Biochemist: The target is a bacterial DUF1330 domain-containing protein.

Target sequence: MAAYFICTMTIHDPDNYKNYTALTPETVARFGGKFLTRGDAVMTVEGPEFTERLVILEFPDRETALSWYHDADYQTASAFRRASSQGRMILQEGRDNKVNPDPKI

Starting binder sequence: GIREALDAFFEAAVRFVREGDEEGFRRALDRAARELIRGGYSPFDAEDELLWVVVRNMRRDYPQDYGSPRFFEALHIIQDFDYERLLQ

Co-folded model of the target and the binder:
């Protein structure tokens, strides 16, 4: 089942952040990942304006997504991200609607 | 074509990283960027392709130079290049 990294951040050092964006596409590709978005403009349809950079990555499965995150080259690149921005990275598996009912709140 | 320009570009990147030939690298960058733009790449996609070539091939073929100071300098030169100028 495909898995999705959803990453949001506010960048305070764009020059340093660019080291991260130059290095990471190769790491994503090595694990069969795809950028579904890459900081594209976000439209806020409802609620308070969303102003962060938004990146969505798709991986073949959750285990592969975690293997990418722990990849040595990705981790080296990620130091640039942490030094130049604040944000979060969350991982969510996709679902099959037939077998994945809505869990209770 | 594009293949020959990208091969020459990567060779120039290696010479810059190992030997400091910045002038040669900037010339090869200009040539490769022109070929990509002429081939229909947007400025954004041309930059990404050139970064991809250096990052992937350096990691594969010259792992000792991957992550070195001049490796990052090469990436910055690619990122700072004025691709929009080539649309004119």

Structural biologist: Every structure and outcome here is a computational prediction, with no experimental check behind it.

Biochemist: Is the Phe71Leu variant a stronger or a weaker binder than the starting design?

Structural biologist: It is predicted to be much weaker. Phe71, on the binder's fourth helix, rests against the target's Leu23. With leucine there, no reliable binding arrangement emerges. Both side chains are hydrophobic, so the ring's size or shape probably matters.

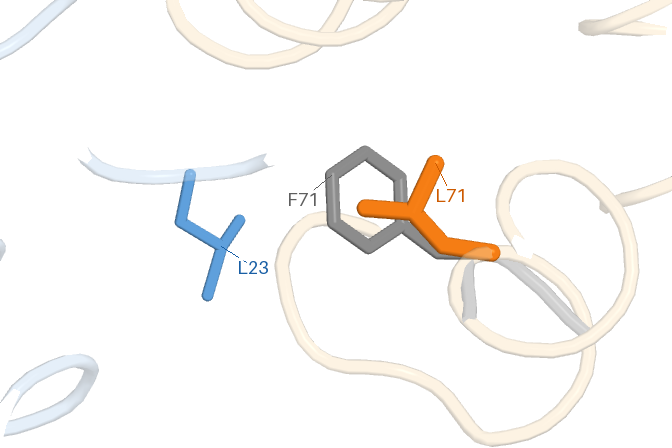
Phe71Leu near the target's Leu23, overlaid on the earlier pose, with the old side chain gray, the new one orange and target residues blue. Dashes in these pictures mark polar contacts in a single prediction; the discussion ignores those that don't recur across predictions.

Biochemist: Does Leu75Glu make the association less stable?

Structural biologist: Yes, far less stable in the prediction. Leu75, also on the fourth helix, only grazes the target's Ala22 and Leu23, yet the variant cannot be placed with confidence. Shielding a carboxylate from water beside those nonpolar residues is likely to be costly.

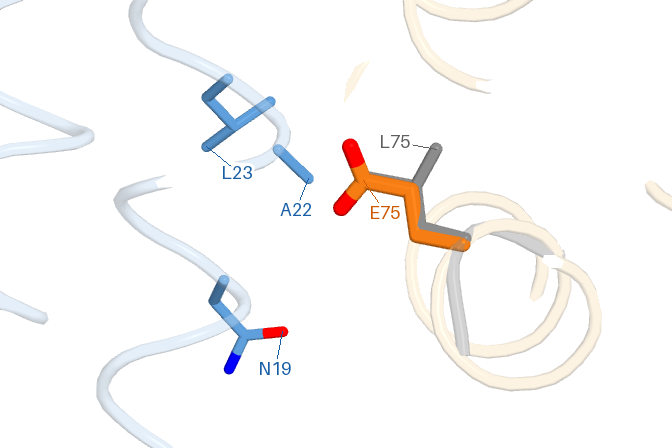
Leu75Glu, overlaid on the earlier pose, with the target's Asn19, Ala22 and Leu23.

Biochemist: Would Asp48Ser make the binder better?

Structural biologist: Probably not; it looks much worse. Asp48, on the third helix, forms a salt bridge with Arg38 on a target strand. Serine is shorter and uncharged, and the modelled complex becomes uncertain, suggesting that this charge pair helps anchor the binder.

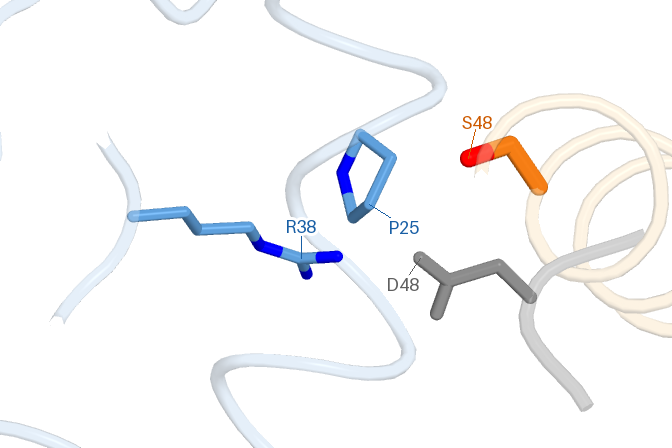
Asp48Ser with the target's Pro25 and Arg38.

Biochemist: Is Tyr66Gly tolerated without loss of affinity?

Structural biologist: No, predicted affinity falls. Tyr66 reaches the target's Leu23 from the loop between the third and fourth helices, whereas glycine makes no lasting contact. The binder's Arg56 and Arg59 also stop packing against the target's Glu26 and Arg30, respectively. New contacts elsewhere, including Leu75 with the target's Ala22, apparently don't compensate.

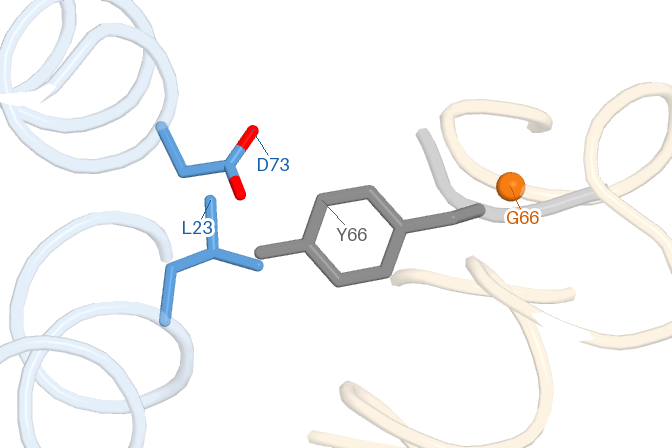
Tyr66Gly with the target's Leu23 and Asp73.

Biochemist: Would Phe71Val strengthen the binder's grip?

Structural biologist: No, the computed grip weakens sharply. As with leucine, there is no dependable pose. Valine is smaller still, which fits the idea that this position needs the ring's reach to meet the target's Leu23.

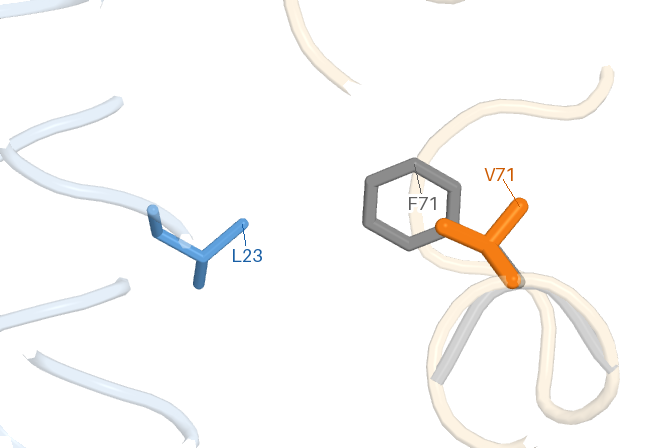
Phe71Val, overlaid on the earlier pose, with the target's Leu23.

Biochemist: Which better describes Tyr66Lys, stronger or weaker than the current lead?

Structural biologist: Much weaker, by prediction. Lysine gives up tyrosine's contact with the target's Leu23 and merely brushes Asp73. The binder's Trp52, Arg56 and Arg59 also lose some packing, though other residues gain some. Together with the glycine result, this suggests the loop needs to cover Leu23.

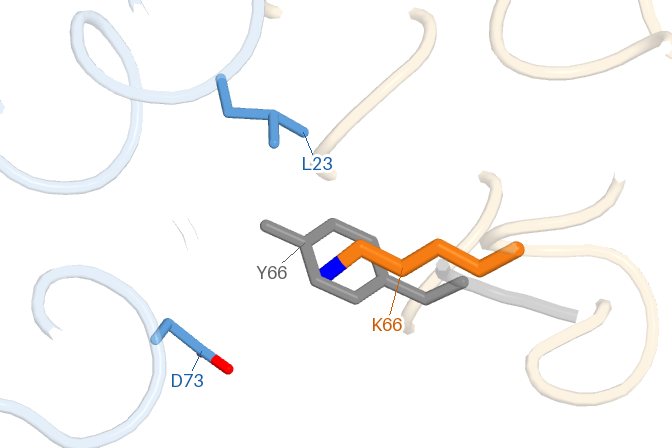
Tyr66Lys with the target's Leu23 and Asp73.

Biochemist: Does Asp48Glu destabilize the complex?

Structural biologist: Yes, the modelled association is less stable. Glutamate keeps the salt bridge to the target's Arg38 and adds packing on Pro25, but the binder's Trp52 loses Pro25 and Ala29. The extra methylene may shift the helix, so length seems to matter alongside charge.

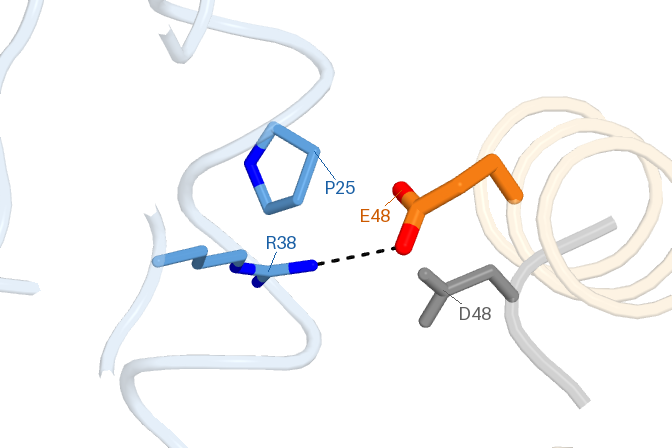
Asp48Glu with the target's Pro25 and Arg38.

Biochemist: Would Leu51Gln + Trp52Val + Gln79Glu improve the binder?

Structural biologist: Probably not; the prediction is far worse. On the third helix, Leu51 sits against the target's Ala22, while glutamine only skims that area. Val52 keeps tryptophan's contacts with the target's Pro25 and Glu26 but misses Ala29. On the fourth helix, Glu79 loses the hydrogen bond to the backbone of the target's Lys18, presumably because it lacks glutamine's amide donor. No single mutation can be blamed.

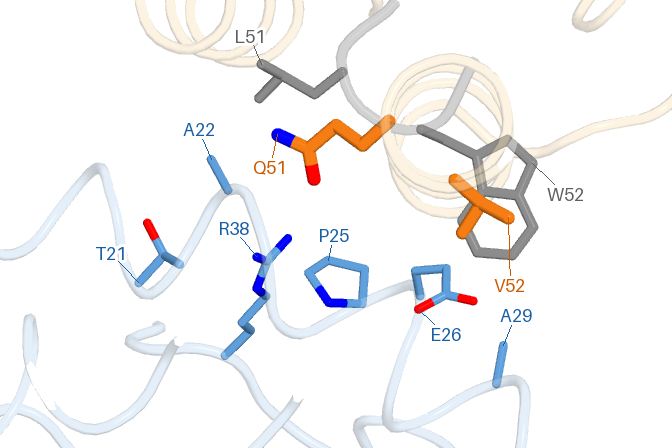
Leu51Gln and Trp52Val with the target's Thr21, Ala22, Pro25, Glu26, Ala29 and Arg38.

Biochemist: Can the binder take Phe72Ser without losing affinity?

Structural biologist: No, a large loss is expected. From the fourth helix, Phe72 nestles against the target's Asn19, Leu23 and Phe80. A small, polar serine is unlikely to fill that space, and the variant finds no convincing pose.

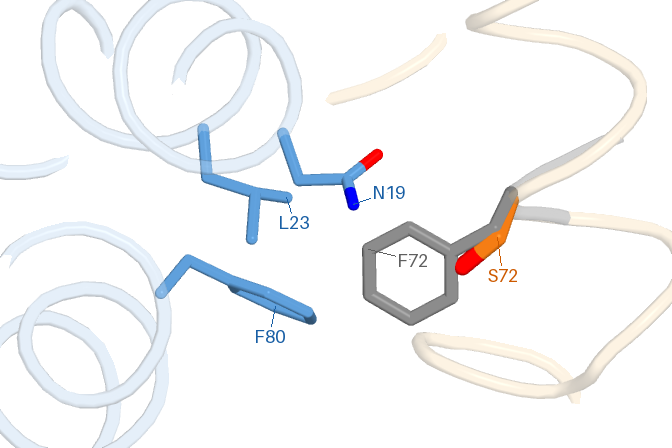
Phe72Ser, overlaid on the earlier pose, with the target's Asn19, Leu23 and Phe80.

Biochemist: Would Arg59Phe + Phe71Arg + Leu75His tighten the grip?

Structural biologist: No, the predicted grip is far weaker. Arg59, on the third helix, forms salt bridges with the target's Glu26 and Asp73, which phenylalanine cannot do. The other mutations put polar groups beside the target's Leu23. The resulting pose is too uncertain to interpret, and any of these changes could contribute.

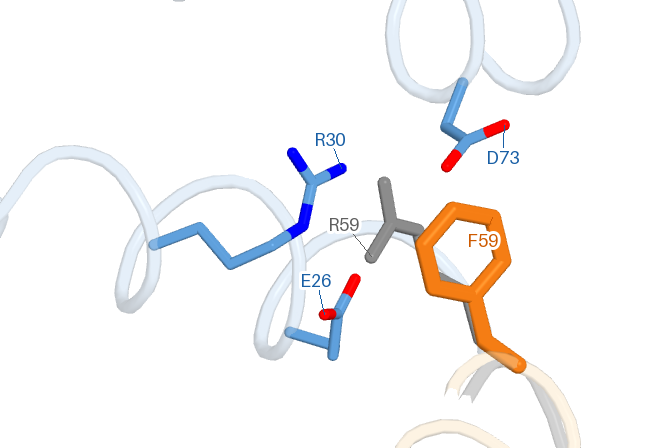
Arg59Phe, overlaid on the earlier pose, with the target's Glu26, Arg30 and Asp73.

Biochemist: Is Arg59Asn a stronger binder or a weaker one?

Structural biologist: A much weaker one, as modelled, with no trustworthy placement. Arg59 lies near the target's like-charged Arg30, but its bridges to Glu26 and Asp73 seem to outweigh any repulsion. Asparagine has neither its charge nor its reach.

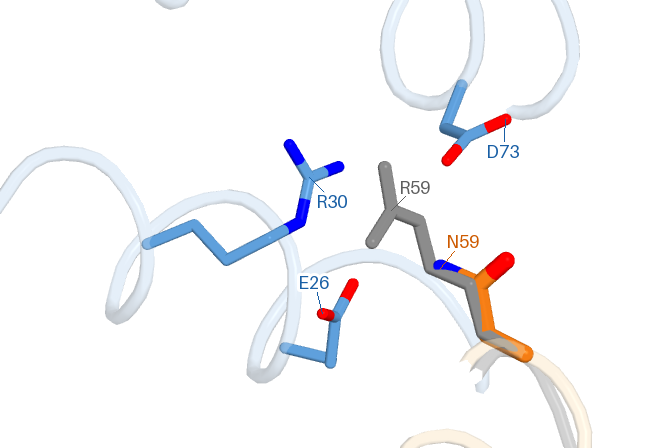
Arg59Asn, overlaid on the earlier pose, with the target's Glu26, Arg30 and Asp73.

Biochemist: Does Phe72Ile make the association less stable?

Structural biologist: Yes, computed stability drops steeply, and the binding mode is again unresolved. Isoleucine stays hydrophobic, so that property alone isn't enough. A broad, flat ring probably fits better among the target's Asn19, Leu23 and Phe80.

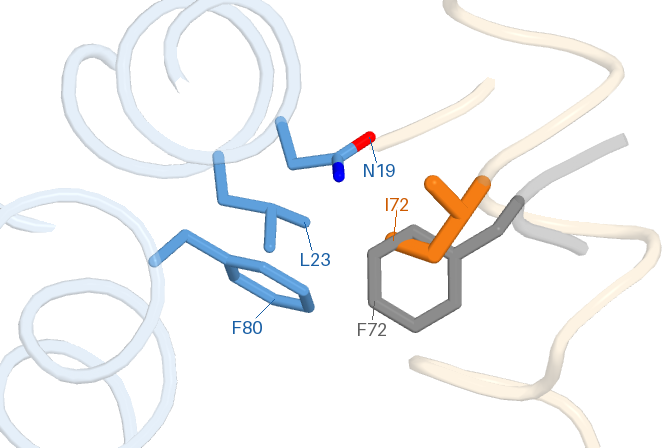
Phe72Ile with the target's Asn19, Leu23 and Phe80.

Biochemist: Would Phe44Gln make a better binder?

Structural biologist: Probably, yes; it looks better. Phe44, on the third helix, has no consistent target contact, whereas glutamine lies against the target's Arg38. A flexible polar side chain may suit that charged neighbor. The fourth helix also gains contacts with the target's Lys18, Thr21 and Ala22, while the binder's Trp52 and Arg59 lose a little packing. Similar shifts occur in weaker variants, so they don't explain the gain alone. This becomes the current lead.

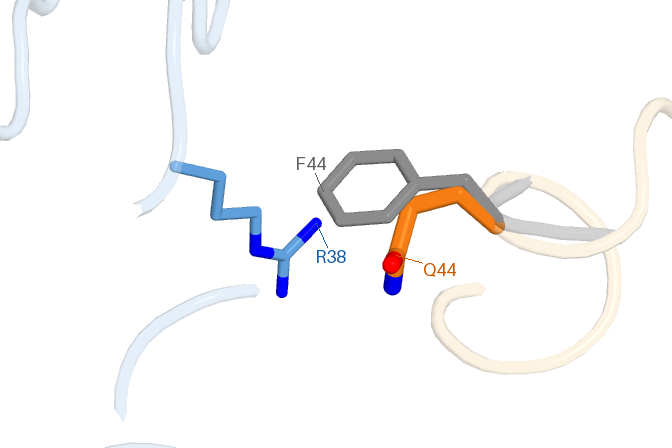
Phe44Gln with the target's Arg38, the earlier binder overlaid on the new pose.

Biochemist: Is Gly67Leu tolerated without loss of affinity?

Structural biologist: Yes, and predicted affinity even improves. Gly67, in the loop, offers the target nothing steady. Leucine reaches the target's Leu23, probably burying more of that hydrophobic patch. The current lead now carries Phe44Gln + Gly67Leu.

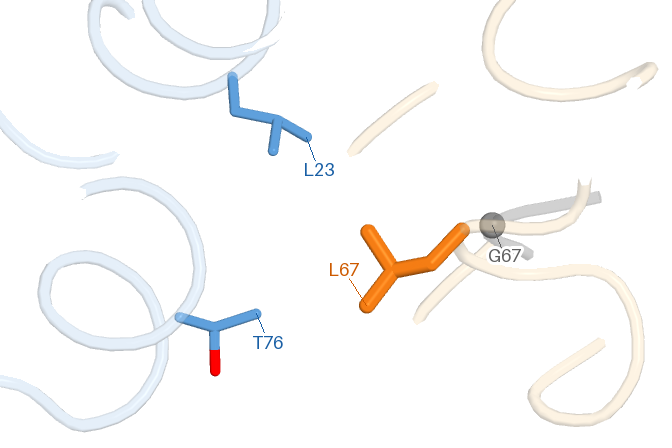
Gly67Leu with the target's Leu23 and Thr76.

Biochemist: Would Gln79Ala strengthen the binder's hold?

Structural biologist: No, it is expected to weaken it. In the current lead, Gln79 hydrogen-bonds to the target's Thr21 and the Lys18 backbone, and leans on Lys18 and Ala22. Alanine keeps none of this, likely being too short and lacking the amide.

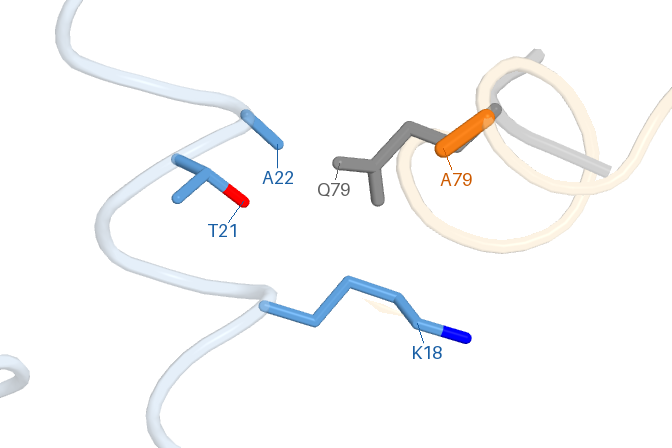
Gln79Ala with the target's Lys18, Thr21 and Ala22.

Biochemist: Which describes Leu51Tyr + Leu67Gly + Phe72Leu, stronger or weaker?

Structural biologist: Far weaker, in the prediction. Tyr51 trades packing on the target's Ala22 for a hydrogen bond to its backbone and contact with Pro25. Gly67 gives up the target's Leu23, and Leu72 retains Asn19 and Leu23 but misses Phe80. The binder's Val55 and Phe71 also come away from Leu23. Thinner coverage of that residue is a plausible cause, though this variant can't separate the mutations' effects.

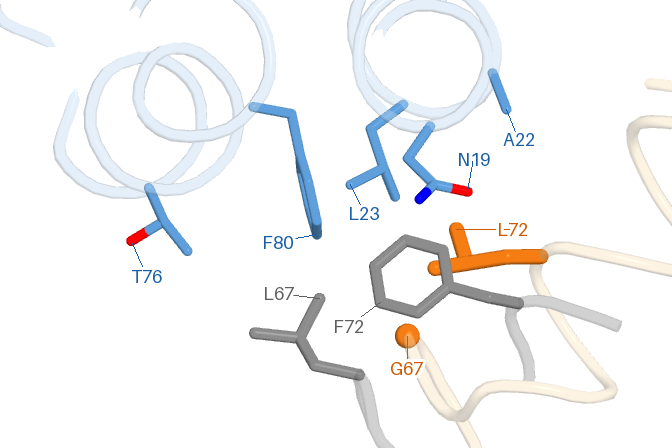
Leu67Gly and Phe72Leu with the target's Asn19, Ala22, Leu23, Thr76 and Phe80.

Biochemist: Does Phe71Ile destabilize the association?

Structural biologist: Yes, the modelled complex is less stable. Isoleucine doesn't maintain the ring's contact with the target's Leu23, and the binder's Val55 loses touch with the target's Glu26. The drop is milder than with leucine or valine, but the lead has changed since then, so isoleucine isn't necessarily the better substitute.

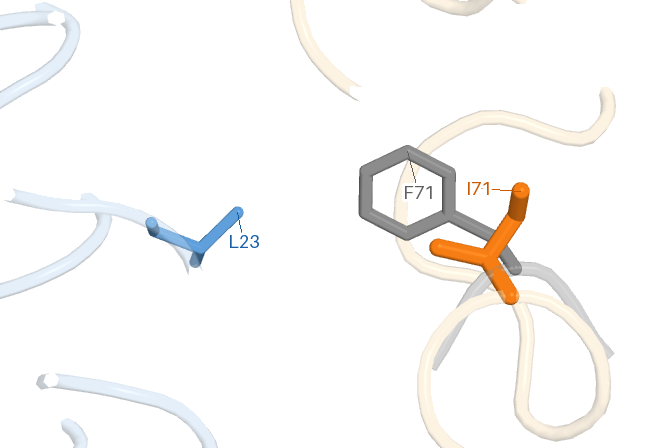
Phe71Ile with the target's Leu23.

Biochemist: Would Asp7Glu + Asp30Glu + Trp52Ile make the binder better?

Structural biologist: Probably, yes; the prediction improves. Positions 7 and 30, on the binder's first and second helices, make no steady target contact before or after. Ile52 still meets the target's Pro25 and Glu26, but loses Ala29 and the hydrogen bond that tryptophan makes to the Pro25 backbone in the current lead. The contacts don't explain the gain, and no mutation can be singled out. All three are carried forward.

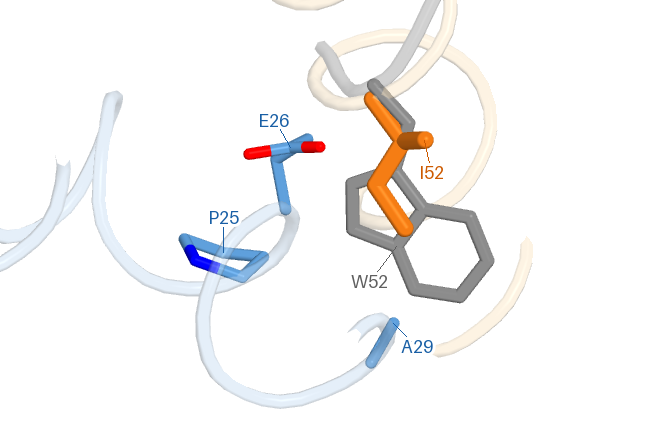
Trp52Ile with the target's Pro25, Glu26 and Ala29.

Biochemist: Is Asp80Glu tolerated without loss of affinity?

Structural biologist: Yes, with predicted affinity about unchanged. Either acid on the fourth helix forms a salt bridge with the target's Lys18, although the binder's His76 stops packing on that lysine. Its flexibility may accommodate both lengths. The current lead keeps Asp80.

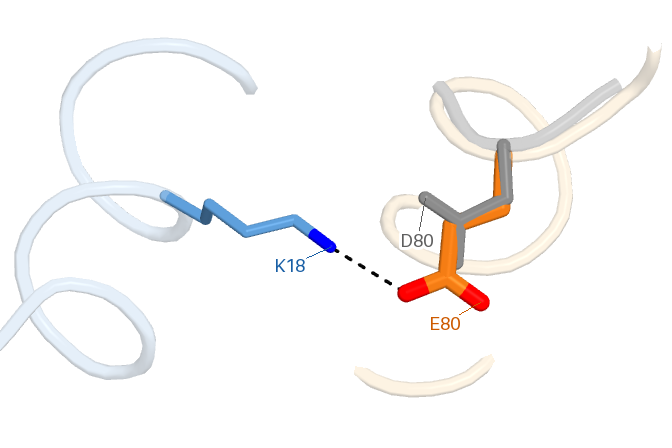
Asp80Glu with the target's Lys18.

Biochemist: Which design comes out best overall?

Structural biologist: The one carrying Asp7Glu + Asp30Glu + Phe44Gln + Trp52Ile + Gly67Leu. It is predicted to bind far better than the starting design, with a confidently modelled interface.

Final binder sequence: GIREALEAFFEAAVRFVREGDEEGFRRALERAARELIRGGYSPQDAEDELLIVVVRNMRRDYPQDYLSPRFFEALHIIQDFDYERLLQ

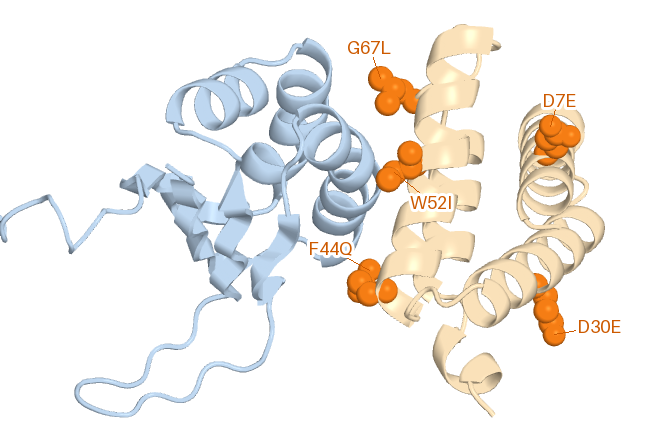
The final complex, with the target pale blue, the binder pale orange and side chains that differ from the start shown as orange spheres.

Biochemist: What does this target want from a binder?

Structural biologist: The predictions favor hydrophobic cover over the target's Ala22 and Leu23. The binder's Val55, Leu67, Phe71 and Phe72 surround Leu23, with Phe72 also reaching Phe80, while Leu51 and Leu75 meet Ala22. Beside them, Ile52 rests on the target's Pro25 and Glu26, so tryptophan isn't essential there.

Around that patch, they favor matched polar groups. The binder's Asp48 pairs with the target's Arg38, with Gln44 alongside. Arg59 bridges the target's Glu26 and Asp73, and Arg56 also pairs with Glu26. The binder's His76 hydrogen-bonds to the target's Asn19, Gln79 bonds to Thr21 and the Lys18 backbone, and either acid at position 80 pairs with Lys18.

They argue against replacing the phenylalanines at binder positions 71 and 72 with smaller side chains, putting an acid at 75, or exchanging Tyr66 for glycine or lysine. They also disfavor removing the charge at 48 or 59, lengthening Asp48 and trimming away Gln79's amide.